Interviewer: An arginine stands out on a helix of our target, a BON domain-containing protein from Geodermatophilus obscurus, near a hydrophobic patch and an exposed strand.

The target sequence is: MSEMSTDRSPELGQYEIRLEGRLHSRWAAWFDGMSLTNESDGTTVLSGPVVDQAALHGLLQKVRDAGLPLISVAQVDPPRPMCPAPSLADPSTHTGRST

The starting nanobody, our first parent, is: EVQLVESGGGLVQPGGSLRLSCTTSTSMSNIFEAGWYRQAPGKQRELVASIISDGSTKYADSMKGRFTISRDNARNTVFLEMNNLTTEDTAVYYCNAFVQFTPHYYKSYWGQGTQVTVSS

The predicted pose of the binder on its target:
């Protein structure tokens, strides 16, 4: 998605990768650059920057090797377009009213 | 919404074989990883086998080479061939698919499960 090919922002995207179950903290070294958090609901979240698709798939393969089911992957701070969609990105954030 | 429908479970004698099938409502090209998990009464759900988009497979150590996972992209189907079954293989078997919707968004889906019962 490069329609808003403005280079305003990050070279790295932030991702959350969710797994069902808990990983022992010793697995943290396998996921360089990612924070590993065991959630109270019994899931594990890996959070952090991922530079490209190949790196993302490499992380997913490492998760697969850990043996826990993948729940989801989502980008949490994607590169932002300059031109927001009419309804969602109405420049109201630009014009900042009585926020 | 992705739907997964398992079939092929049933009752089999020890030493017997079964082939499970899981048909997906999305193209196999959208699936990063598909697999089979099982859950016996009173136990946690555990991986049986999985296959990723590049064709590589993974099996739980307890399968001891008795199970084979494969996929048929033309039929949007994932198979689990189970051989030399024992009573310890009795469980509900669930199909799982980790689906890529965009380069940045993936989500897991589960079937309803199919019962496998190994009993003499």
């Amino acid at each position: 998605m490069s329609e808003m090919s403005t280079d305003r922002s990050p070279e790295l995207g932030q991702y959350e990768i969710r797994l069902e179950g808990r990983l022992h903290s010793r697995w943290a070294a396998w996921f360089d650059g990612m924070s590993l958090t065991n959630e109270s609901d019994g899931t594990t979240v890996l959070s952090g920057p991922v530079v490209d698709q190949a790196a993302l798939h490499g992380l997913l393969q490492k998760v697969r090797d850990a043996g826990l089911p993948l729940i989801s992957v989502a980008q949490v701070d994607p590169p932002r377009p300059m031109c927001p969609a009419p309804s969602l990105a109405d420049p109201s954030t630009h014009t900042g009213r009585s926020t | 919404e992705v739907q997964l429908v398992e079939s092929g479970g049933g009752l089999v004698q020890p030493g017997g074989s079964l082939r499970l099938s899981c048909t997906t409502s999305t193209s196999m090209s959208n699936i990063f990883e598909a697999g089979w998990y099982r859950q016996a009464p009173g136990k946690q759900r555990e991986l049986v086998a999985s296959i990723i988009s590049d064709g590589s497979t993974k099996y739980a150590d307890s399968m001891k080479g008795r199970f084979t996972i494969s996929r048929d992209n033309a039929r949007n189907t994932v198979f689990l061939e189970m051989n030399n079954l024992t009573t310890e293989d009795t469980a509900v078997y669930y199909c799982n698919a980790f689906v890529q919707f965009t380069p940045h968004y993936y989500k897991s889906y589960w079937g309803q499960g199919t019962q496998v019962t190994v009993s003499s």

Numbering each chain sequentially, without an antibody scheme, how do they meet?

Designer: All structures and binding effects here are computed estimates, untested by experiment. That arginine, target R64, meets the nanobody's CDR1 and CDR2 loops. CDR3 pairs backbone to backbone with the target strand from I71 to Q75.

Interviewer: Does Q100E/Y106F improve recognition of the target?

Designer: No, predicted recognition worsens greatly. In the parent's CDR3, Y106 hydrogen-bonds to target Q53 and H57 and rests against L56, L60 and V73, while Q100 only grazes Q53 and H57. The mutant has no reliable pose. Losing the tyrosine hydroxyl may be responsible, though the added charge could contribute.

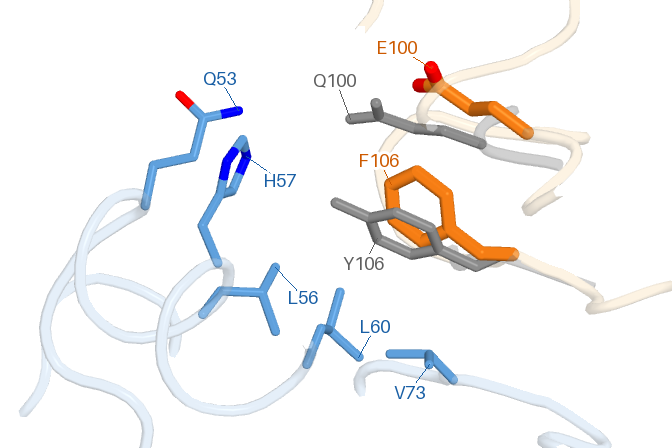
Y106F and Q100E, with old side chains gray, new ones orange, and target Q53, L56, H57, L60 and V73 blue. In every panel, a dashed line is a polar contact in that particular model; the text counts only contacts that most of the models share.

Interviewer: Briefly, T57I/Y106W/S108N and binding?

Designer: Severely impaired, by prediction. T57 in CDR2 hardly reaches target R64, but S108 in CDR3 lies against target I71 and hydrogen-bonds to the L70 backbone. No convincing complex emerges, perhaps because tryptophan and asparagine need more room.

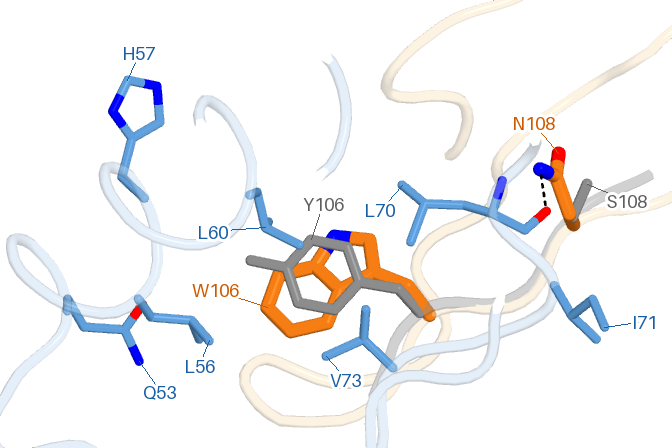
Y106W and S108N beside target Q53, H57, L60, L70 and I71.

Interviewer: Up, down or flat: how does K58R/H104N affect binding?

Designer: Down, in the model. In CDR2, K58 hydrogen-bonds to the backbone of target R64 and D65. Arginine instead forms a salt bridge with D65 but brings its positive charge near R64, a possible cost. N104 keeps the histidine's contacts with target Y15 and Q75, adding a hydrogen bond to Q75.

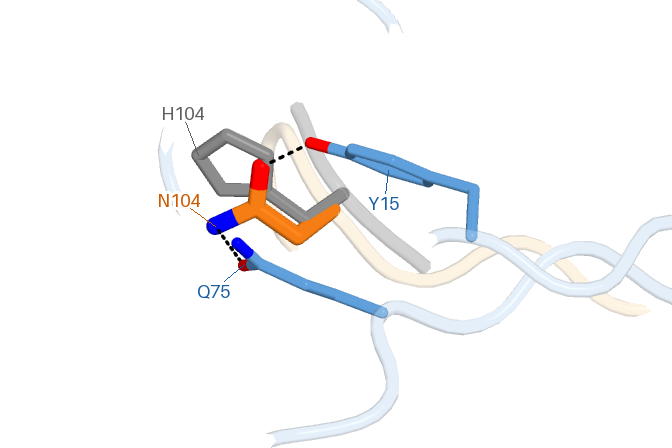
H104N with target Y15 and Q75.

Interviewer: How does F32Y/F98R/Y105T affect the thermodynamic favorability of binding?

Designer: It is predicted to fall sharply. F32 in CDR1 leans on target H57 and L60, Y105 on target A74, and F98 in CDR3 covers target L60 and L70 through V73. The mutant cannot be placed confidently, plausibly because arginine brings charge into that greasy patch.

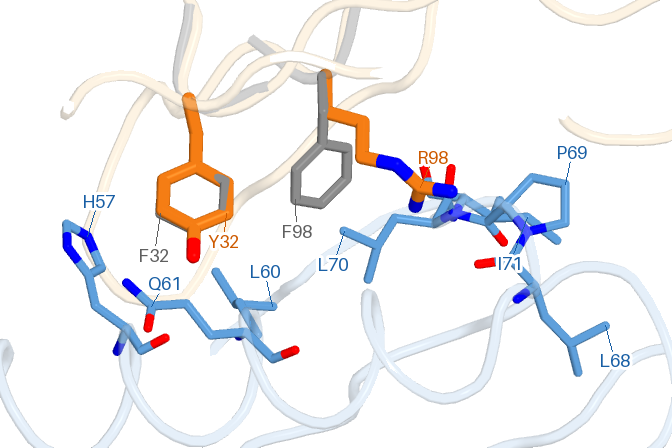
F98R and F32Y laid onto the parent's pose, near target H57, L60, L70 and I71.

Interviewer: Tell me what Q100H/Y106L does to affinity.

Designer: It lowers predicted affinity greatly, leaving the pose uncertain. Leucine is hydrophobic but lacks the ring and hydroxyl that Y106 offers the target helix, which probably matters more than the glancing contact at binder position 100.

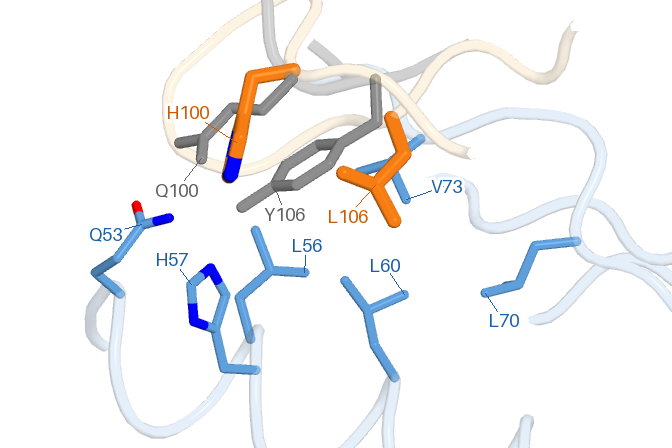
Y106L and Q100H laid onto the parent's pose, near target Q53, H57, L60 and V73.

Interviewer: Is K58L/Y106H predicted to improve on the parent?

Designer: No, it is a large predicted step backward, with no dependable pose. Leucine cannot make the lysine's hydrogen bonds, and histidine may be too small and polar to replace Y106 against target L56 and L60.

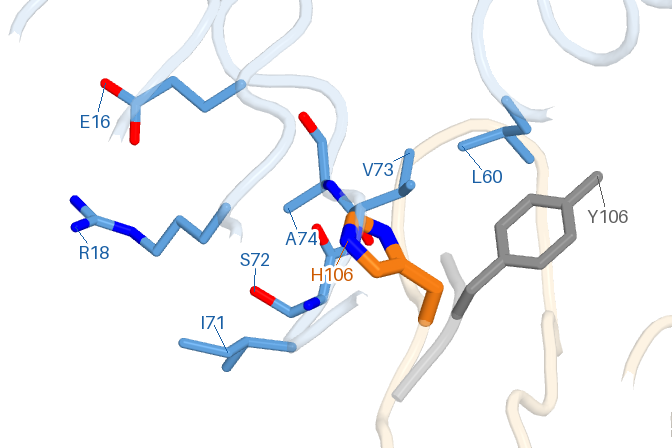
Y106H laid onto the parent's pose, with target L60, I71, S72 and V73.

Interviewer: Does S50N/H104I confer better recognition?

Designer: No, modeled recognition is far worse. S50 in CDR2 hydrogen-bonds to target R64, and H104 to target Y15. Isoleucine cannot supply the latter bond, and asparagine may fit poorly beside R64, but there is no trustworthy structure to tell.

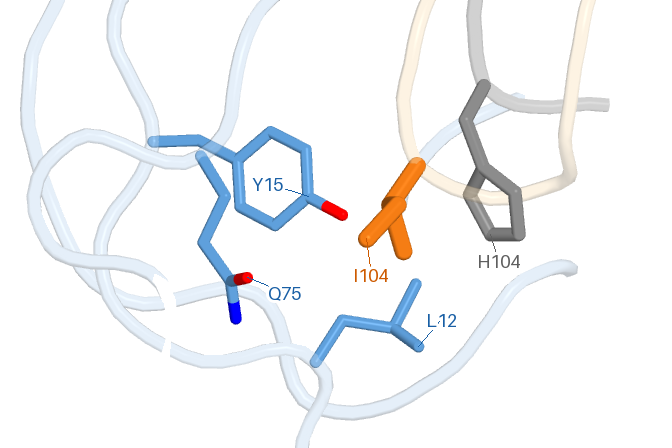
H104I with target L12, Y15 and Q75.

Interviewer: In brief, I52F/K58N/H104Y and binding?

Designer: The prediction is that they impair it. F52 in CDR2 touches target R64 as isoleucine does, but N58 loses the lysine's hydrogen bonds, and binder S50 loses its bond to R64. Y104 still lies against target Y15 without hydrogen-bonding to it. Packing alone apparently does not compensate.

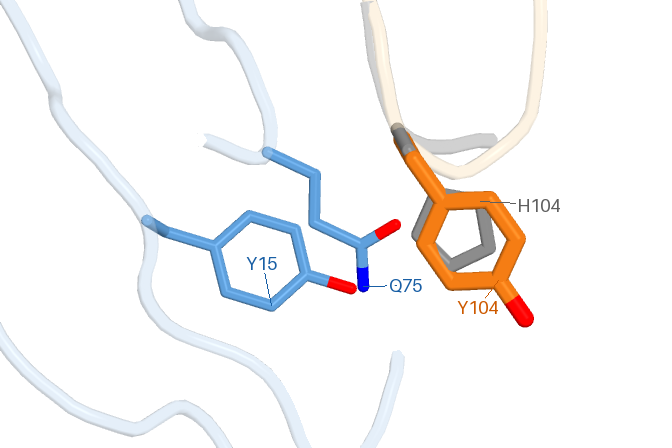
H104Y with target Y15 and Q75.

Interviewer: Up, down or flat for I51V/F98Y?

Designer: Predicted binding goes down. V51 loses a faint contact with target R64, and Y98 retains only target L70 from the phenylalanine's patch, where a hydroxyl may be unwelcome. The pose shifts: binder K58 gains a salt bridge to target D65, while the S50 hydrogen bond and I52 packing with target R64 disappear.

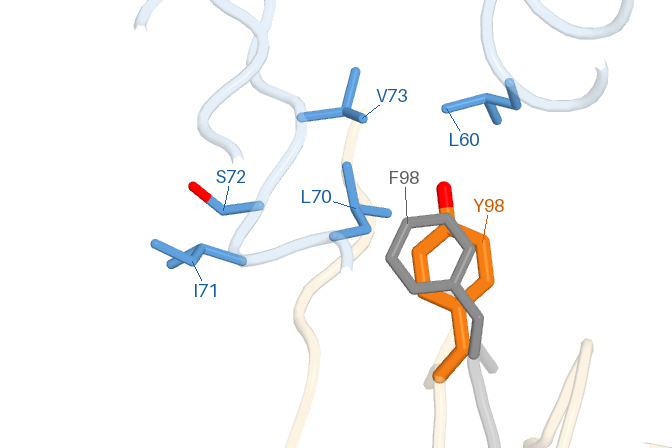
F98Y against target L60, L70, I71, S72 and V73.

Interviewer: What happens to the favorability of binding with E33T/S108A?

Designer: It goes up in the model, and this mutant becomes the parent. T33 in CDR1 gives up the salt bridge to target R64, and binder S50 and K58 lose hydrogen bonds there. A108 drops the bond to target L70 but keeps its packing and backbone pairing with I71. These losses do not explain the gain.

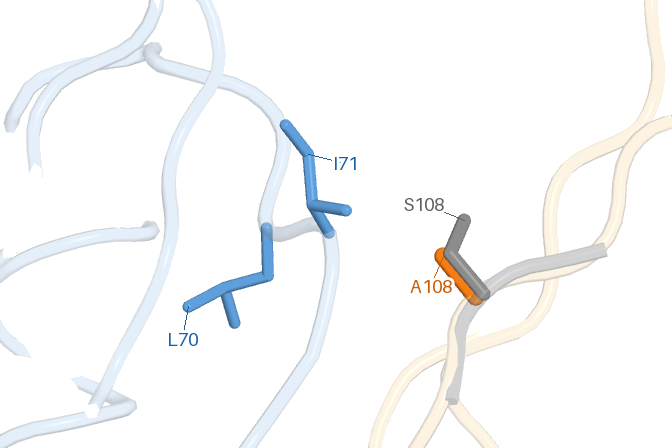
S108A beside target L70 and I71.

Interviewer: Tell me what F32S/I51Q does to affinity.

Designer: Expected affinity drops steeply, with no clear binding arrangement. Serine cannot cover target H57 and L60 as the F32 ring does. I51 scarcely meets target R64, though glutamine there might disturb the nanobody's own fold.

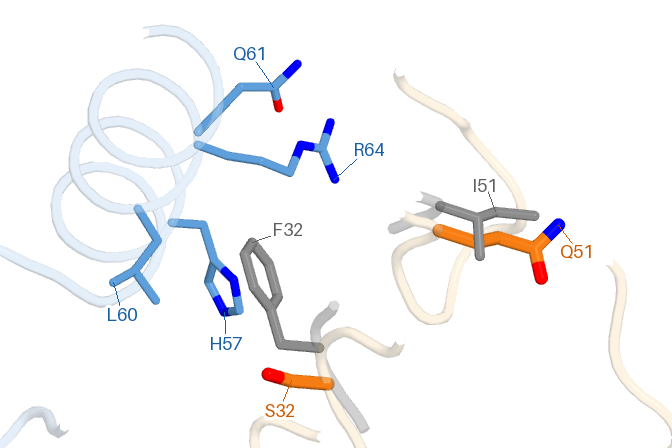
F32S and I51Q with target H57, L60, Q61 and R64.

Interviewer: Would F32Y/S50T/Y106K be an improvement on the parent?

Designer: No, it is a major predicted setback, and its placement is unresolved. Lysine puts a charge where Y106 meets target L56, L60 and V73, a likely penalty. The added hydroxyl at binder position 32 and the branched T50 near target R64 could also contribute.

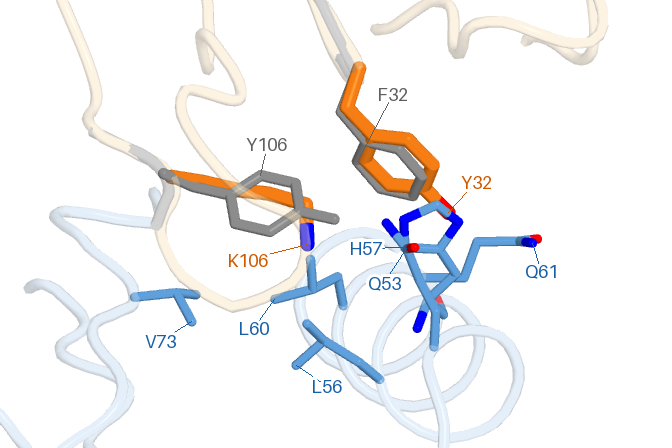
Y106K and F32Y laid onto the parent's pose, near target Q53, L56, H57 and L60.

Interviewer: Does F32Y/Y105I improve recognition?

Designer: No, predicted recognition worsens. Y32 preserves the packing against target H57 and L60, whereas I105 leaves target A74 and only brushes V73. That points toward the lost CDR3 ring, without clearing Y32.

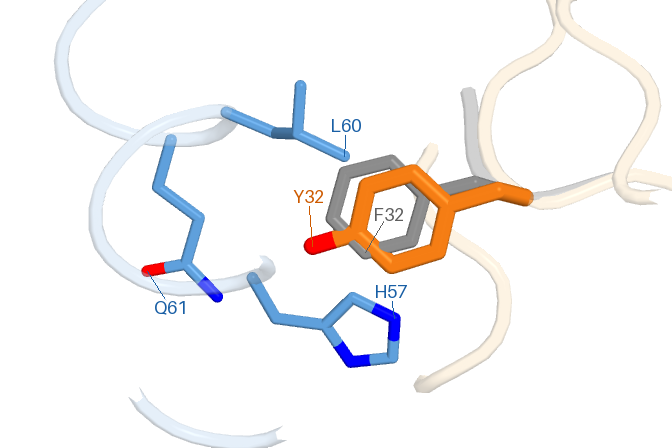
F32Y with target H57, L60 and Q61.

Interviewer: Briefly, I52E/Y106S and binding?

Designer: Heavily impaired in the prediction, with no settled pose. I52 lies against target Q61 and R64. Glutamate could in principle pair with that arginine, but it sacrifices hydrophobic surface, and serine probably leaves the Y106 site largely empty.

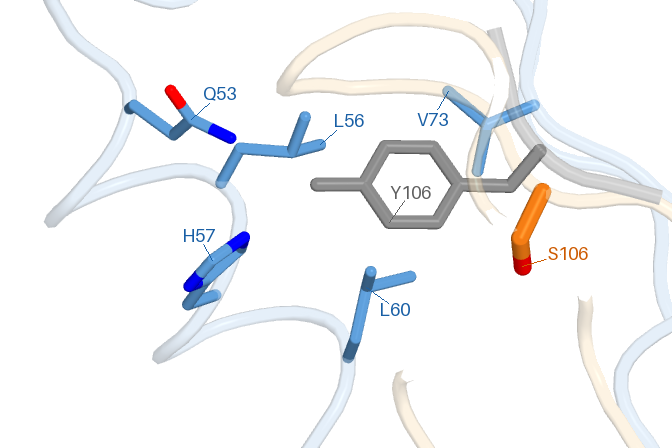
Y106S laid onto the parent's pose, near target Q53, L56, H57, L60 and V73.

Interviewer: Up, down or flat with I31V/A108G?

Designer: Up, by prediction, so both changes carry forward. Neither residue at CDR1 position 31 touches the target steadily. G108 gives up packing against target I71 but retains the backbone hydrogen bond. Removing the side chain may let the strands settle together, though the contacts do not establish that.

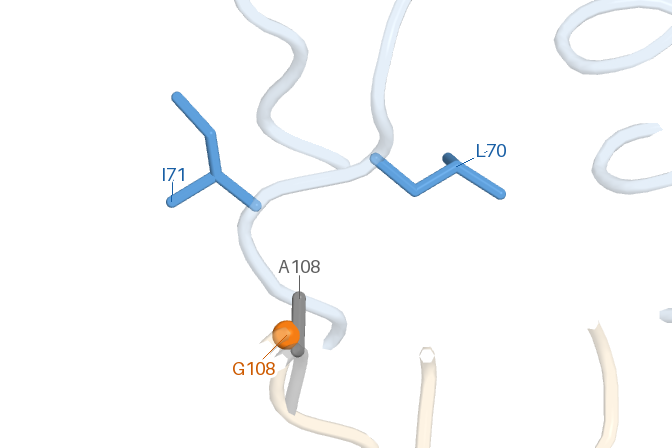
A108G beside target L70 and I71.

Interviewer: How does the favorability of binding respond to A34M/S56P/F98L?

Designer: It rises in the model, making this the parent. Position 34 in CDR1 has no steady target contact before or after. P56 in CDR2 loses the serine's side-chain hydrogen bond to target R64 but keeps the backbone one, and L98 touches only L70 of the target patch. Binder S50 gains a backbone bond to R64, while K58 loses its bond to target D65. The contacts leave the source of the gain unclear.

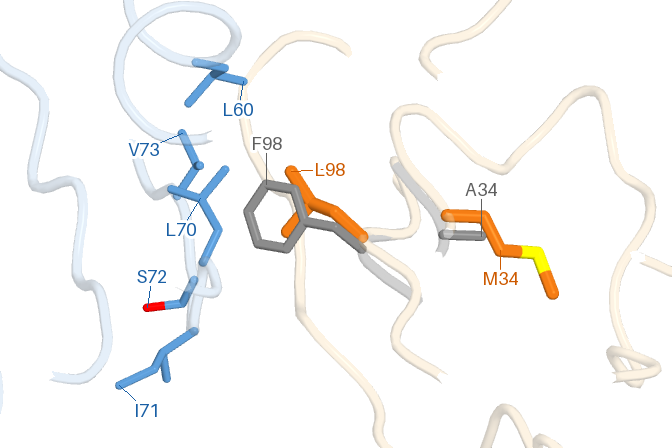
F98L and A34M with target L60, L70, I71, S72 and V73.

Interviewer: Tell me what F32W/G108S does to affinity.

Designer: It lowers predicted affinity, so the parent stays. W32 still meets target H57 and L60. S108 adds packing on target I71 and hydrogen bonds to the L70 and I71 backbone, yet framework L47 loses contact with target G67. Extra bulk at either position may hinder a close fit.

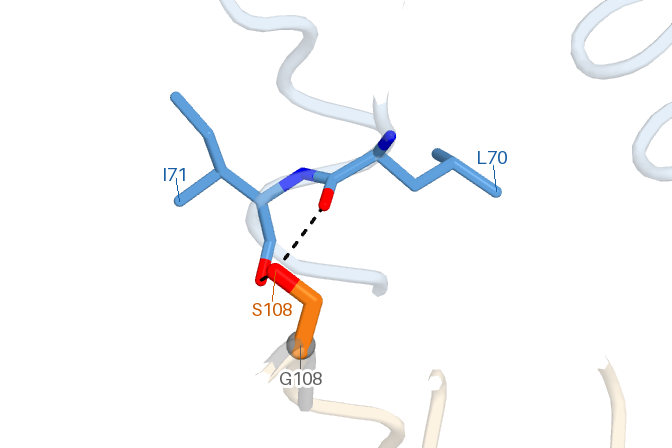
G108S beside target L70 and I71.

Interviewer: Which design comes out best overall?

Designer: The one carrying I31V/E33T/A34M/S56P/F98L/S108G, which has a confidently modeled interface and is predicted to bind far better than the start.

Its sequence is: EVQLVESGGGLVQPGGSLRLSCTTSTSMSNVFTMGWYRQAPGKQRELVASIISDGPTKYADSMKGRFTISRDNARNTVFLEMNNLTTEDTAVYYCNALVQFTPHYYKGYWGQGTQVTVSS

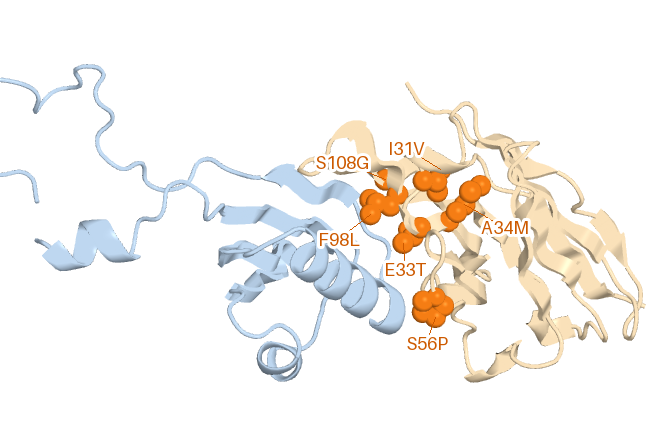
The final complex, with the target pale blue, the binder pale orange and side chains that differ from the start as orange spheres.

Interviewer: What does this target want from a binder?

Designer: The predictions favor a CDR3 whose backbone at 104, 106 and 108 pairs with target Q75, V73 and I71. Tyrosine at 106 appears central, joining hydrophobic packing to hydrogen bonds with target Q53 and H57, and every mutant replacing it fares far worse. They also favor keeping H104 against target Y15, Y105 against A74 and F32 against the helix, with a minimal residue at 108 and a nonpolar one at 98.

Target R64 is held by CDR2 packing and backbone hydrogen bonds, apparently needing no salt bridge. In the framework, Y37 and W110 cover target P69, and R45 pairs with target E20.

The predictions discourage polar groups at binder position 98, bulk at 108, and replacing F32, K58, H104 or Y106. Since no change appears alone, each of these preferences remains an inference.